# Side-chain changes in a minibinder against an Acidilobus methyltransferase-family protein

The target was an Acidilobus protein containing the DNA-binding domain of a methylated-DNA-[protein]-cysteine S-methyltransferase. The site combined a helical surface with several neighbouring loops.

Target sequence: MTQRAVEEMVYEAVKRIPRGKVTTYGAIAKALGISPRAVARALSKNPRPIEVPCHRVVMSNGRLGGYSFGGPEAKRRLLESEGVRFDKSGRVLKEHIIRDLSIDKNL

Starting minibinder, 76 residues: QSSFFKNLSPDERESGLTLLRIAKQGLRKLLSKGNLSAEDRRNIREYRTTIRKFRDYKERSKDPEVRRQFSEVFNQ

Folding the sequences together gives this model.
Amino acid sequence: MTQRAVEEMVYEAVKRIPRGKVTTYGAIAKALGISPRAVARALSKNPRPIEVPCHRVVMSNGRLGGYSFGGPEAKRRLLESEGVRFDKSGRVLKEHIIRDLSIDKNL
Amino acid sequence: QSSFFKNLSPDERESGLTLLRIAKQGLRKLLSKGNLSAEDRRNIREYRTTIRKFRDYKERSKDPEVRRQFSEVFNQ
């Protein structure tokens, strides 16, 4: 599988995550049969940051990770504007986190 | 050549407007600092690129509502 094919699979999976929700690098990795590092690498190269909502992908523990369009601060503020809430430690509340990326991702 | 922003749906447009506001505010704050870290300089570059791409999107759009909404944020 080519690197571009992996990137497009990641982008298509992320496009399914609705406003107000997030998923994790691990959940995408499991759904696609690739490493979480490969997922993170694909998202860091995202050519279409709003169409492919890479800001909606966080770490398994709810921490934000990086964001190439303004760092974790921009990522947090964008998620907050979409209704995502955080605990006092800066982690996304578990009610917003989709951990199973089976066929139906519309919640 | 890929573009950052092509045809955005209404929901995507709202996220785009928010990101533009964040980038403008973030850039303004960083440019007012006295001592810039390496991370600060990277964020400045990222914010400037983001702002430039949204301006390009607005200027290319034939949708009057896109032009109006993004112009309002640019004028803030």

On the target, the helical part of the site included Ala74, Arg77, Leu78, Ser81 and Glu82, while the loops supplied Arg19, Pro47 to Glu51, Arg56 and Tyr67 to Gly71. The binder met this surface with its N-terminal loop and first two helices.

All structures and outcomes here reflect a computational view of the interface, and none was measured in a lab. Each round made one mutation in the working design, meaning the best design up to that point.

## Round 1: E14K

Glu14, in the binder's first helix, only grazed target Arg19. When E14K was evaluated, the binder was predicted to bind about as strongly as the working design, and the mutation was left behind. Lys14 lay against Arg19, bringing two positive charges together, so any benefit from closer packing may have been cancelled by repulsion.

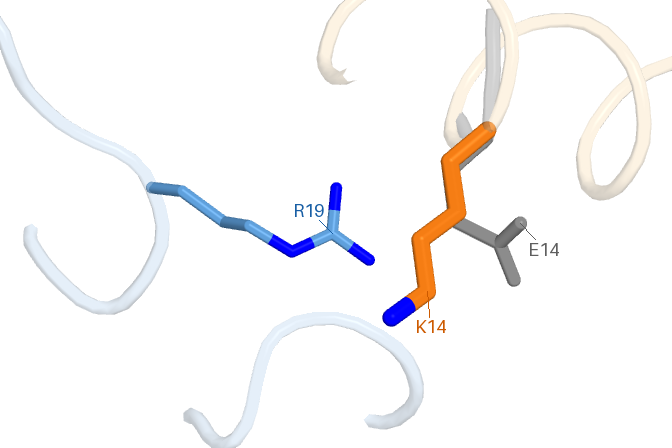
E14K beside target Arg19, with the old side chain in gray, the new one in orange and the target in blue. Throughout, dashed lines are the polar contacts of just the one model drawn; the description keeps to bonds found in a majority of the models.

## Round 2: T50N

Thr50, in the binder's second helix, made marginal contact with target Phe69. Predicted binding strength for T50N was lower than for the working design, so threonine stayed.

Asn50 still only brushed the ring. Elsewhere, binder Phe4 and Glu46 came away from target Pro49 and Ser68, respectively, and binder Ser15 lost its hydrogen bond to target Arg19. A more polar amide probably suited this aromatic neighbourhood poorly.

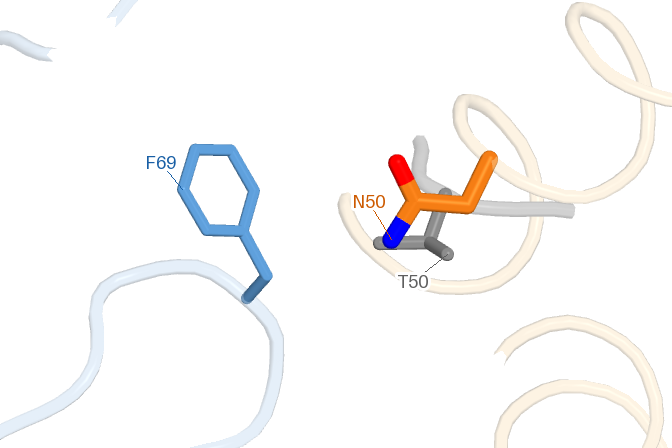
T50N beside target Phe69.

## Round 3: T18A

Binder Thr18, in the first helix, rested on target Leu78 and Ser81. Against the target, T18A was predicted to perform better than the working design, and it was carried forward.

Ala18 hardly reached either residue, but its neighbour Leu19 gained contact with target Leu78. The smaller side chain may have let the helices settle together, and alanine also favors helical structure more than threonine does.

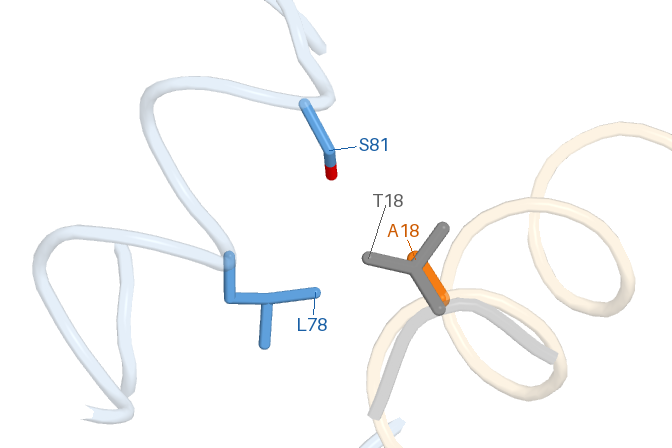
T18A with target Leu78 and Ser81.

## Round 4: E46D

Glu46, in the binder's second helix, hydrogen-bonded to the backbone of target Gly70. Relative to the working design, E46D gave a roughly equivalent predicted binder and was not adopted.

The shorter Asp46 traded that bond for contact with target Phe69. Meanwhile, binder Tyr47 picked up a hydrogen bond to the Gly70 backbone and binder Glu14 met target Arg19, which may have compensated.

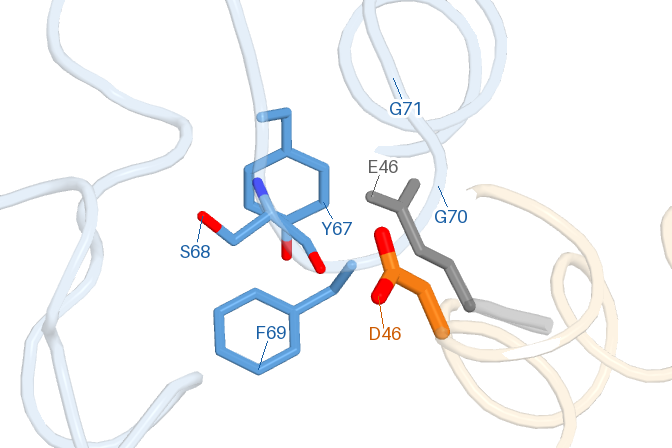
E46D with the target loop from Tyr67 to Gly71.

## Round 5: L19I

Binder Leu19, in the first helix, touched both Ile50 and Leu78 of the target. The L19I variant was predicted to bind far more weakly than the working design and was dropped.

Ile19 kept only the Leu78 contact. Binder Ser15 lost target Ile50 and Glu82, binder Phe5 lost target Pro49, and binder Glu12 ended up near the like-charged target Glu51. A new salt bridge from binder Lys29 to target Glu73 and a hydrogen bond from binder Tyr47 to target Gly70 apparently could not make up for this. Isoleucine branches closer to the backbone than leucine, which probably disturbed how the helix was seated.

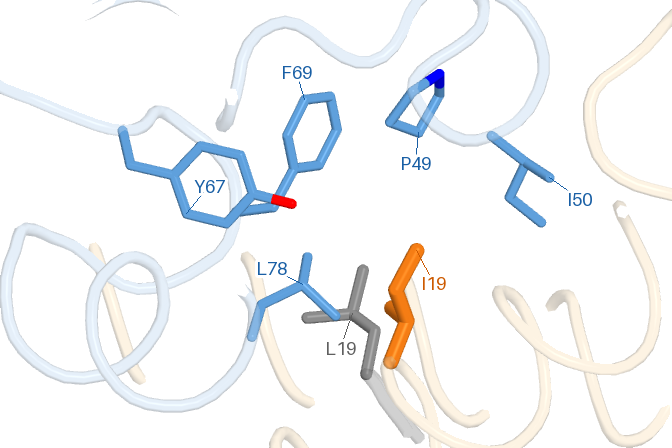
L19I with target Pro49, Ile50, Tyr67, Phe69 and Leu78.

## Round 6: I22E

Ile22, in the binder's first helix, nestled against target Ala74, Arg77 and Leu78. Computed binding strength for I22E was far lower than for the working design, which kept isoleucine.

The variant could not be placed reliably on the target, so its contacts were unknown. A likely explanation was the cost of burying a charge where a hydrophobic side chain had been, even with an arginine nearby.

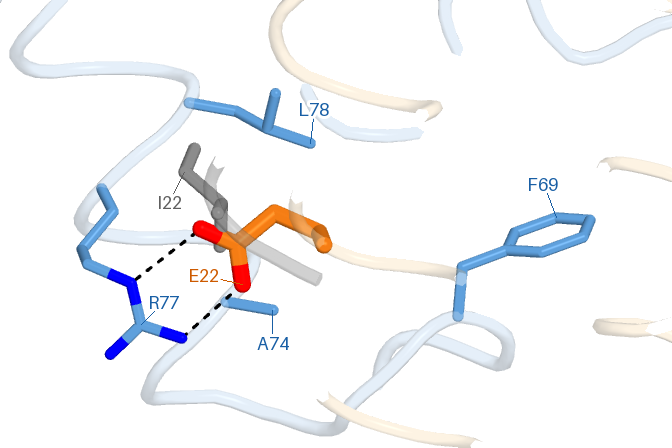
I22E with target Phe69, Ala74, Arg77 and Leu78.

## Round 7: K53M

Binder Lys53, in the second helix, had no consistent contact with the target. In the prediction, K53M outperformed the working design, and it was kept alongside T18A.

Met53 lay against target Pro49 and Phe69, spanning two loops. Methionine offers much of lysine's reach without the charge, which probably let it settle on these nonpolar rings. Binder Glu46 also gained contact with Phe69.

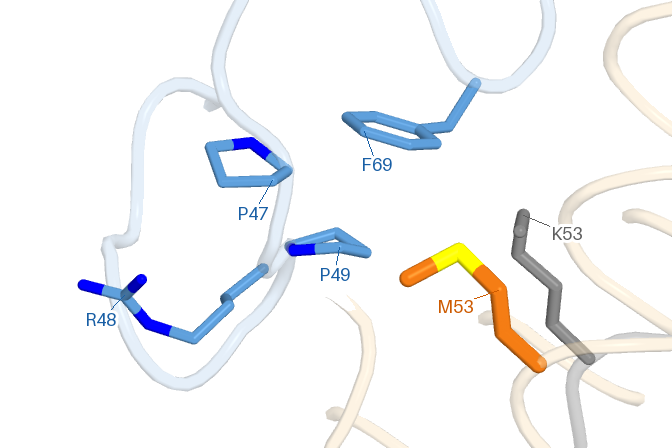
K53M with target Pro47, Arg48, Pro49 and Phe69.

## Round 8: F4V

Phe4, in the binder's N-terminal loop, by now only skimmed target Arg48 and Glu51. F4V left predicted binding equivalent to that of the working design and was not retained. Val4 made similarly faint contact with target Pro47 and Arg48, suggesting that the large ring had been adding little at this stage.

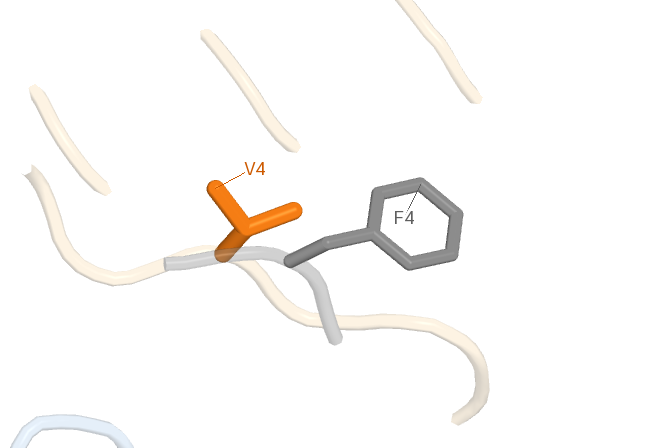
F4V in the binder, with no target residue close enough to be drawn.

## Round 9: T50K

Binder Thr50 still sat at the fringe of target Phe69. On evaluation, T50K was predicted to bind much more weakly than the working design and was discarded.

Lys50 did pack against Phe69, but binder Glu46 lost its hydrogen bond to the backbone of target Gly70. The added contact probably came at the price of pushing a long, charged side chain into a nonpolar spot.

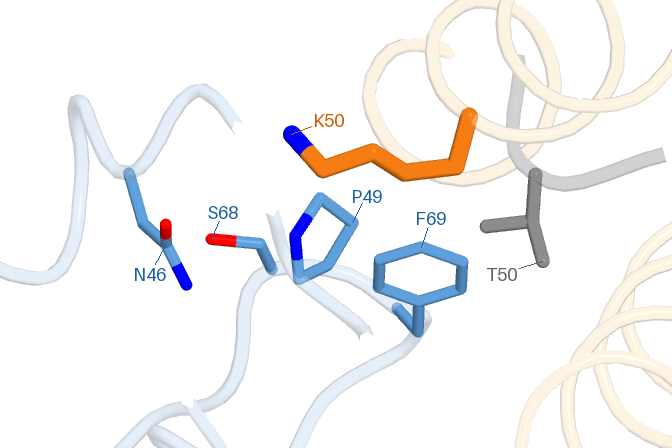
T50K with target Asn46, Pro49, Ser68 and Phe69.

## Round 10: T50V

T50V replaced the hydroxyl of binder Thr50, the residue lightly touching target Phe69, with a methyl group. Modelled binding strength was higher than for the working design, so T50V joined T18A and K53M.

Val50 made fuller contact with Phe69, and binder Phe5 gained contact with target Glu51. Taken with the asparagine and lysine results, this suggested that the position favored a compact, nonpolar side chain.

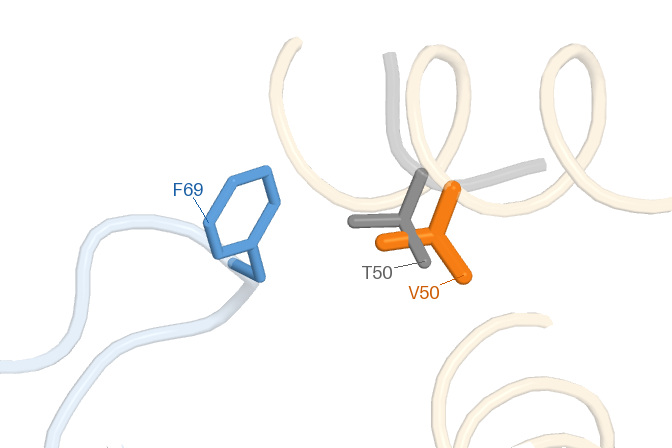
T50V next to target Phe69.

## Round 11: K6R

Lys6, in the binder's N-terminal loop, made only glancing contact with target Glu51. K6R was predicted to perform on par with the working design, so lysine stayed. Arg6 engaged Glu51 just as lightly, consistent with swapping one positive side chain for another at the edge of the interface.

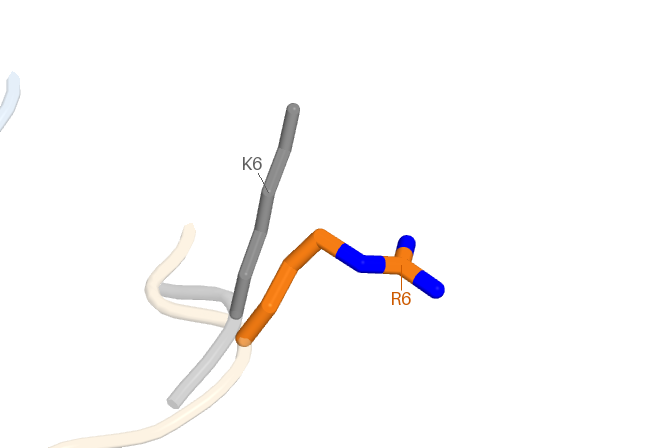
K6R in the binder, with no target residue near enough to show.

## Round 12: F5M

Binder Phe5, in the same loop, leaned on target Pro49 and Glu51. Relative to the working design, F5M made a comparable predicted binder and was set aside. Met5 touched both residues only faintly. That loss of packing had no clear cost, so the loop may have contributed little to the overall fit.

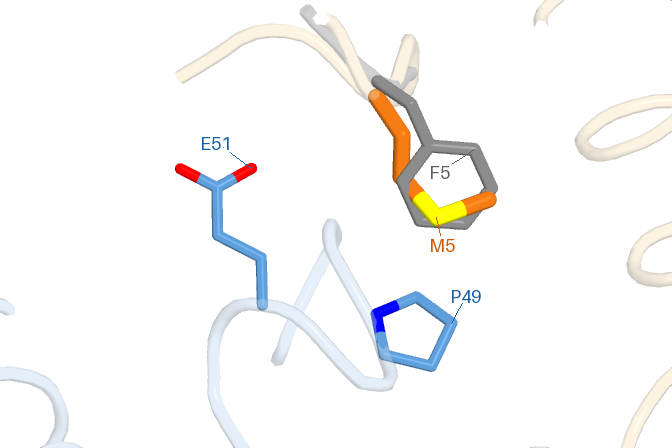
F5M with target Pro49 and Glu51.

## Round 13: N7T

Binder Asn7, also in that loop, had no stable partner on the target. The N7T variant was expected to bind about as strongly as the working design and was not taken forward. Thr7 found no partner either, which probably explained the indifference.

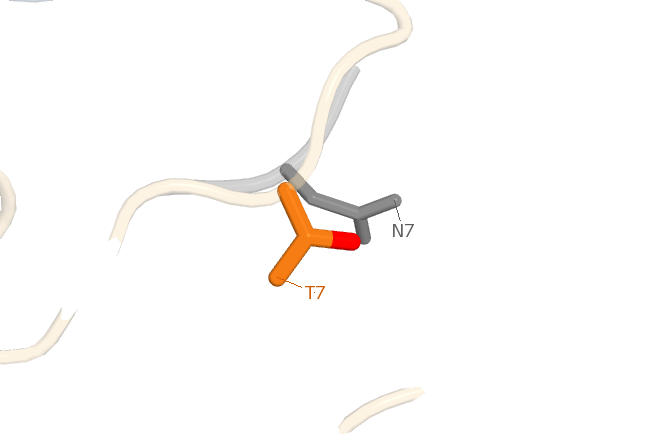
N7T in the binder, with no target residue within drawing range.

## Round 14: S15Q

Ser15, in the binder's first helix, hydrogen-bonded to target Arg19 and Glu82 while touching target Ile50. Predicted binding strength for S15Q fell below that of the working design, and serine was retained.

Gln15 kept the Ile50 contact and reached target Arg56 with a hydrogen bond, but gave up both original polar partners. The longer side chain seemed to overshoot a spot that suited serine's short hydroxyl.

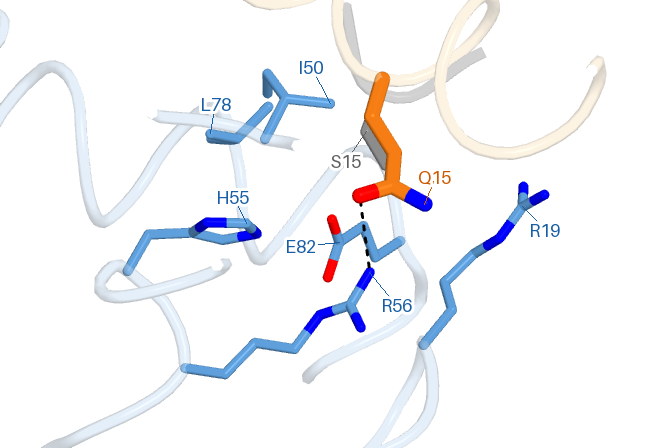
S15Q with target residues including Arg19, Ile50, Arg56 and Glu82.

## Round 15: I22E

I22E was repeated with K53M and T50V now present, while binder Ile22 still lay against target Ala74, Arg77 and Leu78. The variant was predicted to perform far worse than the working design and was rejected.

Once again, no dependable binding arrangement emerged. The added packing from the second helix apparently could not offset a charge at this hydrophobic contact.

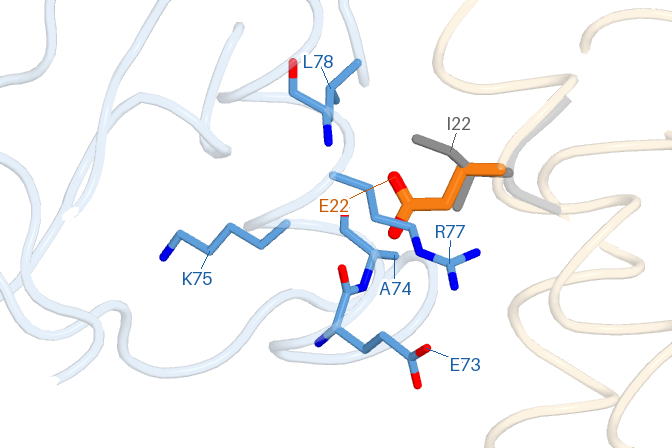
The I22E variant laid onto the earlier design's pose, with target Glu73, Ala74, Lys75, Arg77 and Leu78.

## Round 16: E46A

Binder Glu46 now touched target Ser68 and Phe69 and hydrogen-bonded to the backbone of target Gly70. E46A produced a binder computed to be about equivalent to the working design, which went unchanged.

Ala46 retained only the Phe69 contact, while binder Asn43 came against Gly70. As with aspartate, nearby residues may have covered for the missing interactions.

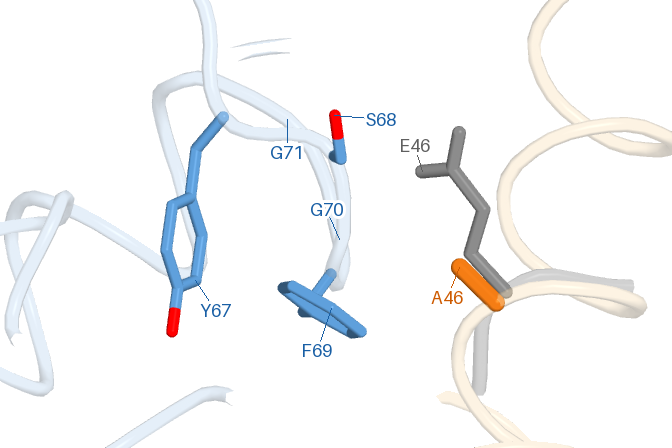
E46A alongside target Tyr67 to Gly71.

## Round 17: E46Q

E46Q removed the charge of binder Glu46 while preserving its length beside target Ser68, Phe69 and Gly70. This binder was predicted to bind about as strongly as the working design, so glutamate remained.

Gln46 preserved those contacts and added a hydrogen bond to the Ser68 backbone, without a clear benefit. Across aspartate, alanine and glutamine, neither charge nor length appeared decisive here.

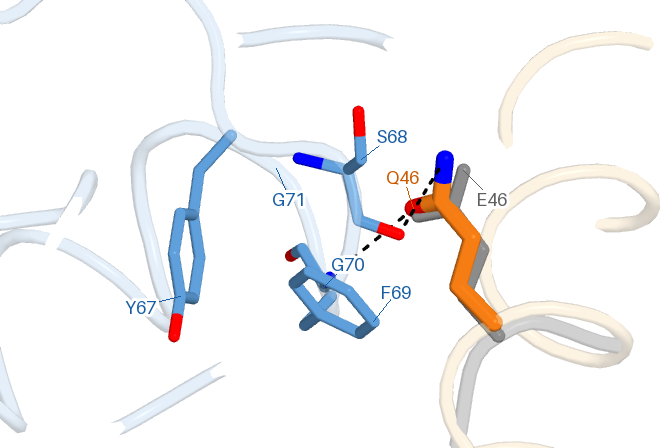
E46Q with target Tyr67, Ser68, Phe69, Gly70 and Gly71.

## Round 18: E12D

Glu12, in the binder's first helix, rested against target Ile50. Predicted binding strength for E12D was level with the working design, and the mutation was not kept. Asp12 held the same contact and charge, so the extra length was probably unnecessary.

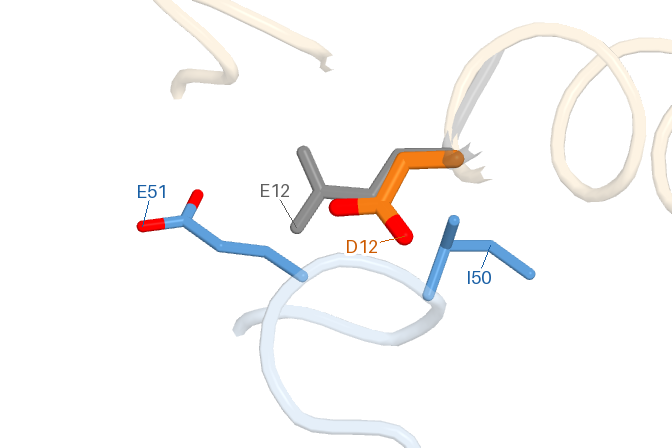
E12D with target Ile50 and Glu51.

## The resulting design: T18A, T50V and K53M

The best design of the series carried T18A, T50V and K53M. It was predicted to bind far better than the starting design, and its interface was modelled with confidence.

Final sequence: QSSFFKNLSPDERESGLALLRIAKQGLRKLLSKGNLSAEDRRNIREYRTVIRMFRDYKERSKDPEVRRQFSEVFNQ

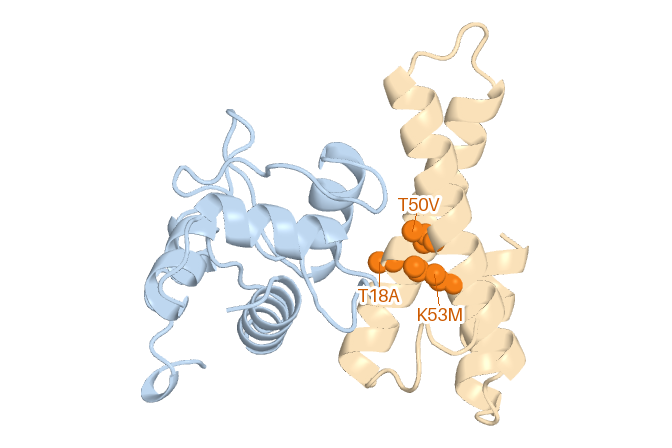
The whole final complex, with the target in pale blue, the binder in pale orange and the side chains changed by T18A, T50V and K53M as orange spheres.

## What this target wants from a binder

On the binder's first helix, the predictions favored hydrophobic residues of the appropriate shape: Leu19 against target Pro49, Ile50 and Leu78, and Ile22 against target Ala74, Arg77 and Leu78. Beside them they favored small side chains, with alanine at position 18 and a serine at position 15 that could hydrogen-bond to target Arg19 and Glu82.

On the second helix, they favored nonpolar cover for target Phe69, supplied by a compact Val50 and a longer Met53 that also reached target Pro49. Binder positions 12, 14 and 46 and the N-terminal loop tolerated the substitutions tried, even when individual contacts came or went.

The changes to avoid, according to the predictions, were a negative charge at binder position 22, branching next to the backbone at 19, a long side chain such as glutamine at 15, and an amide or positive charge at 50.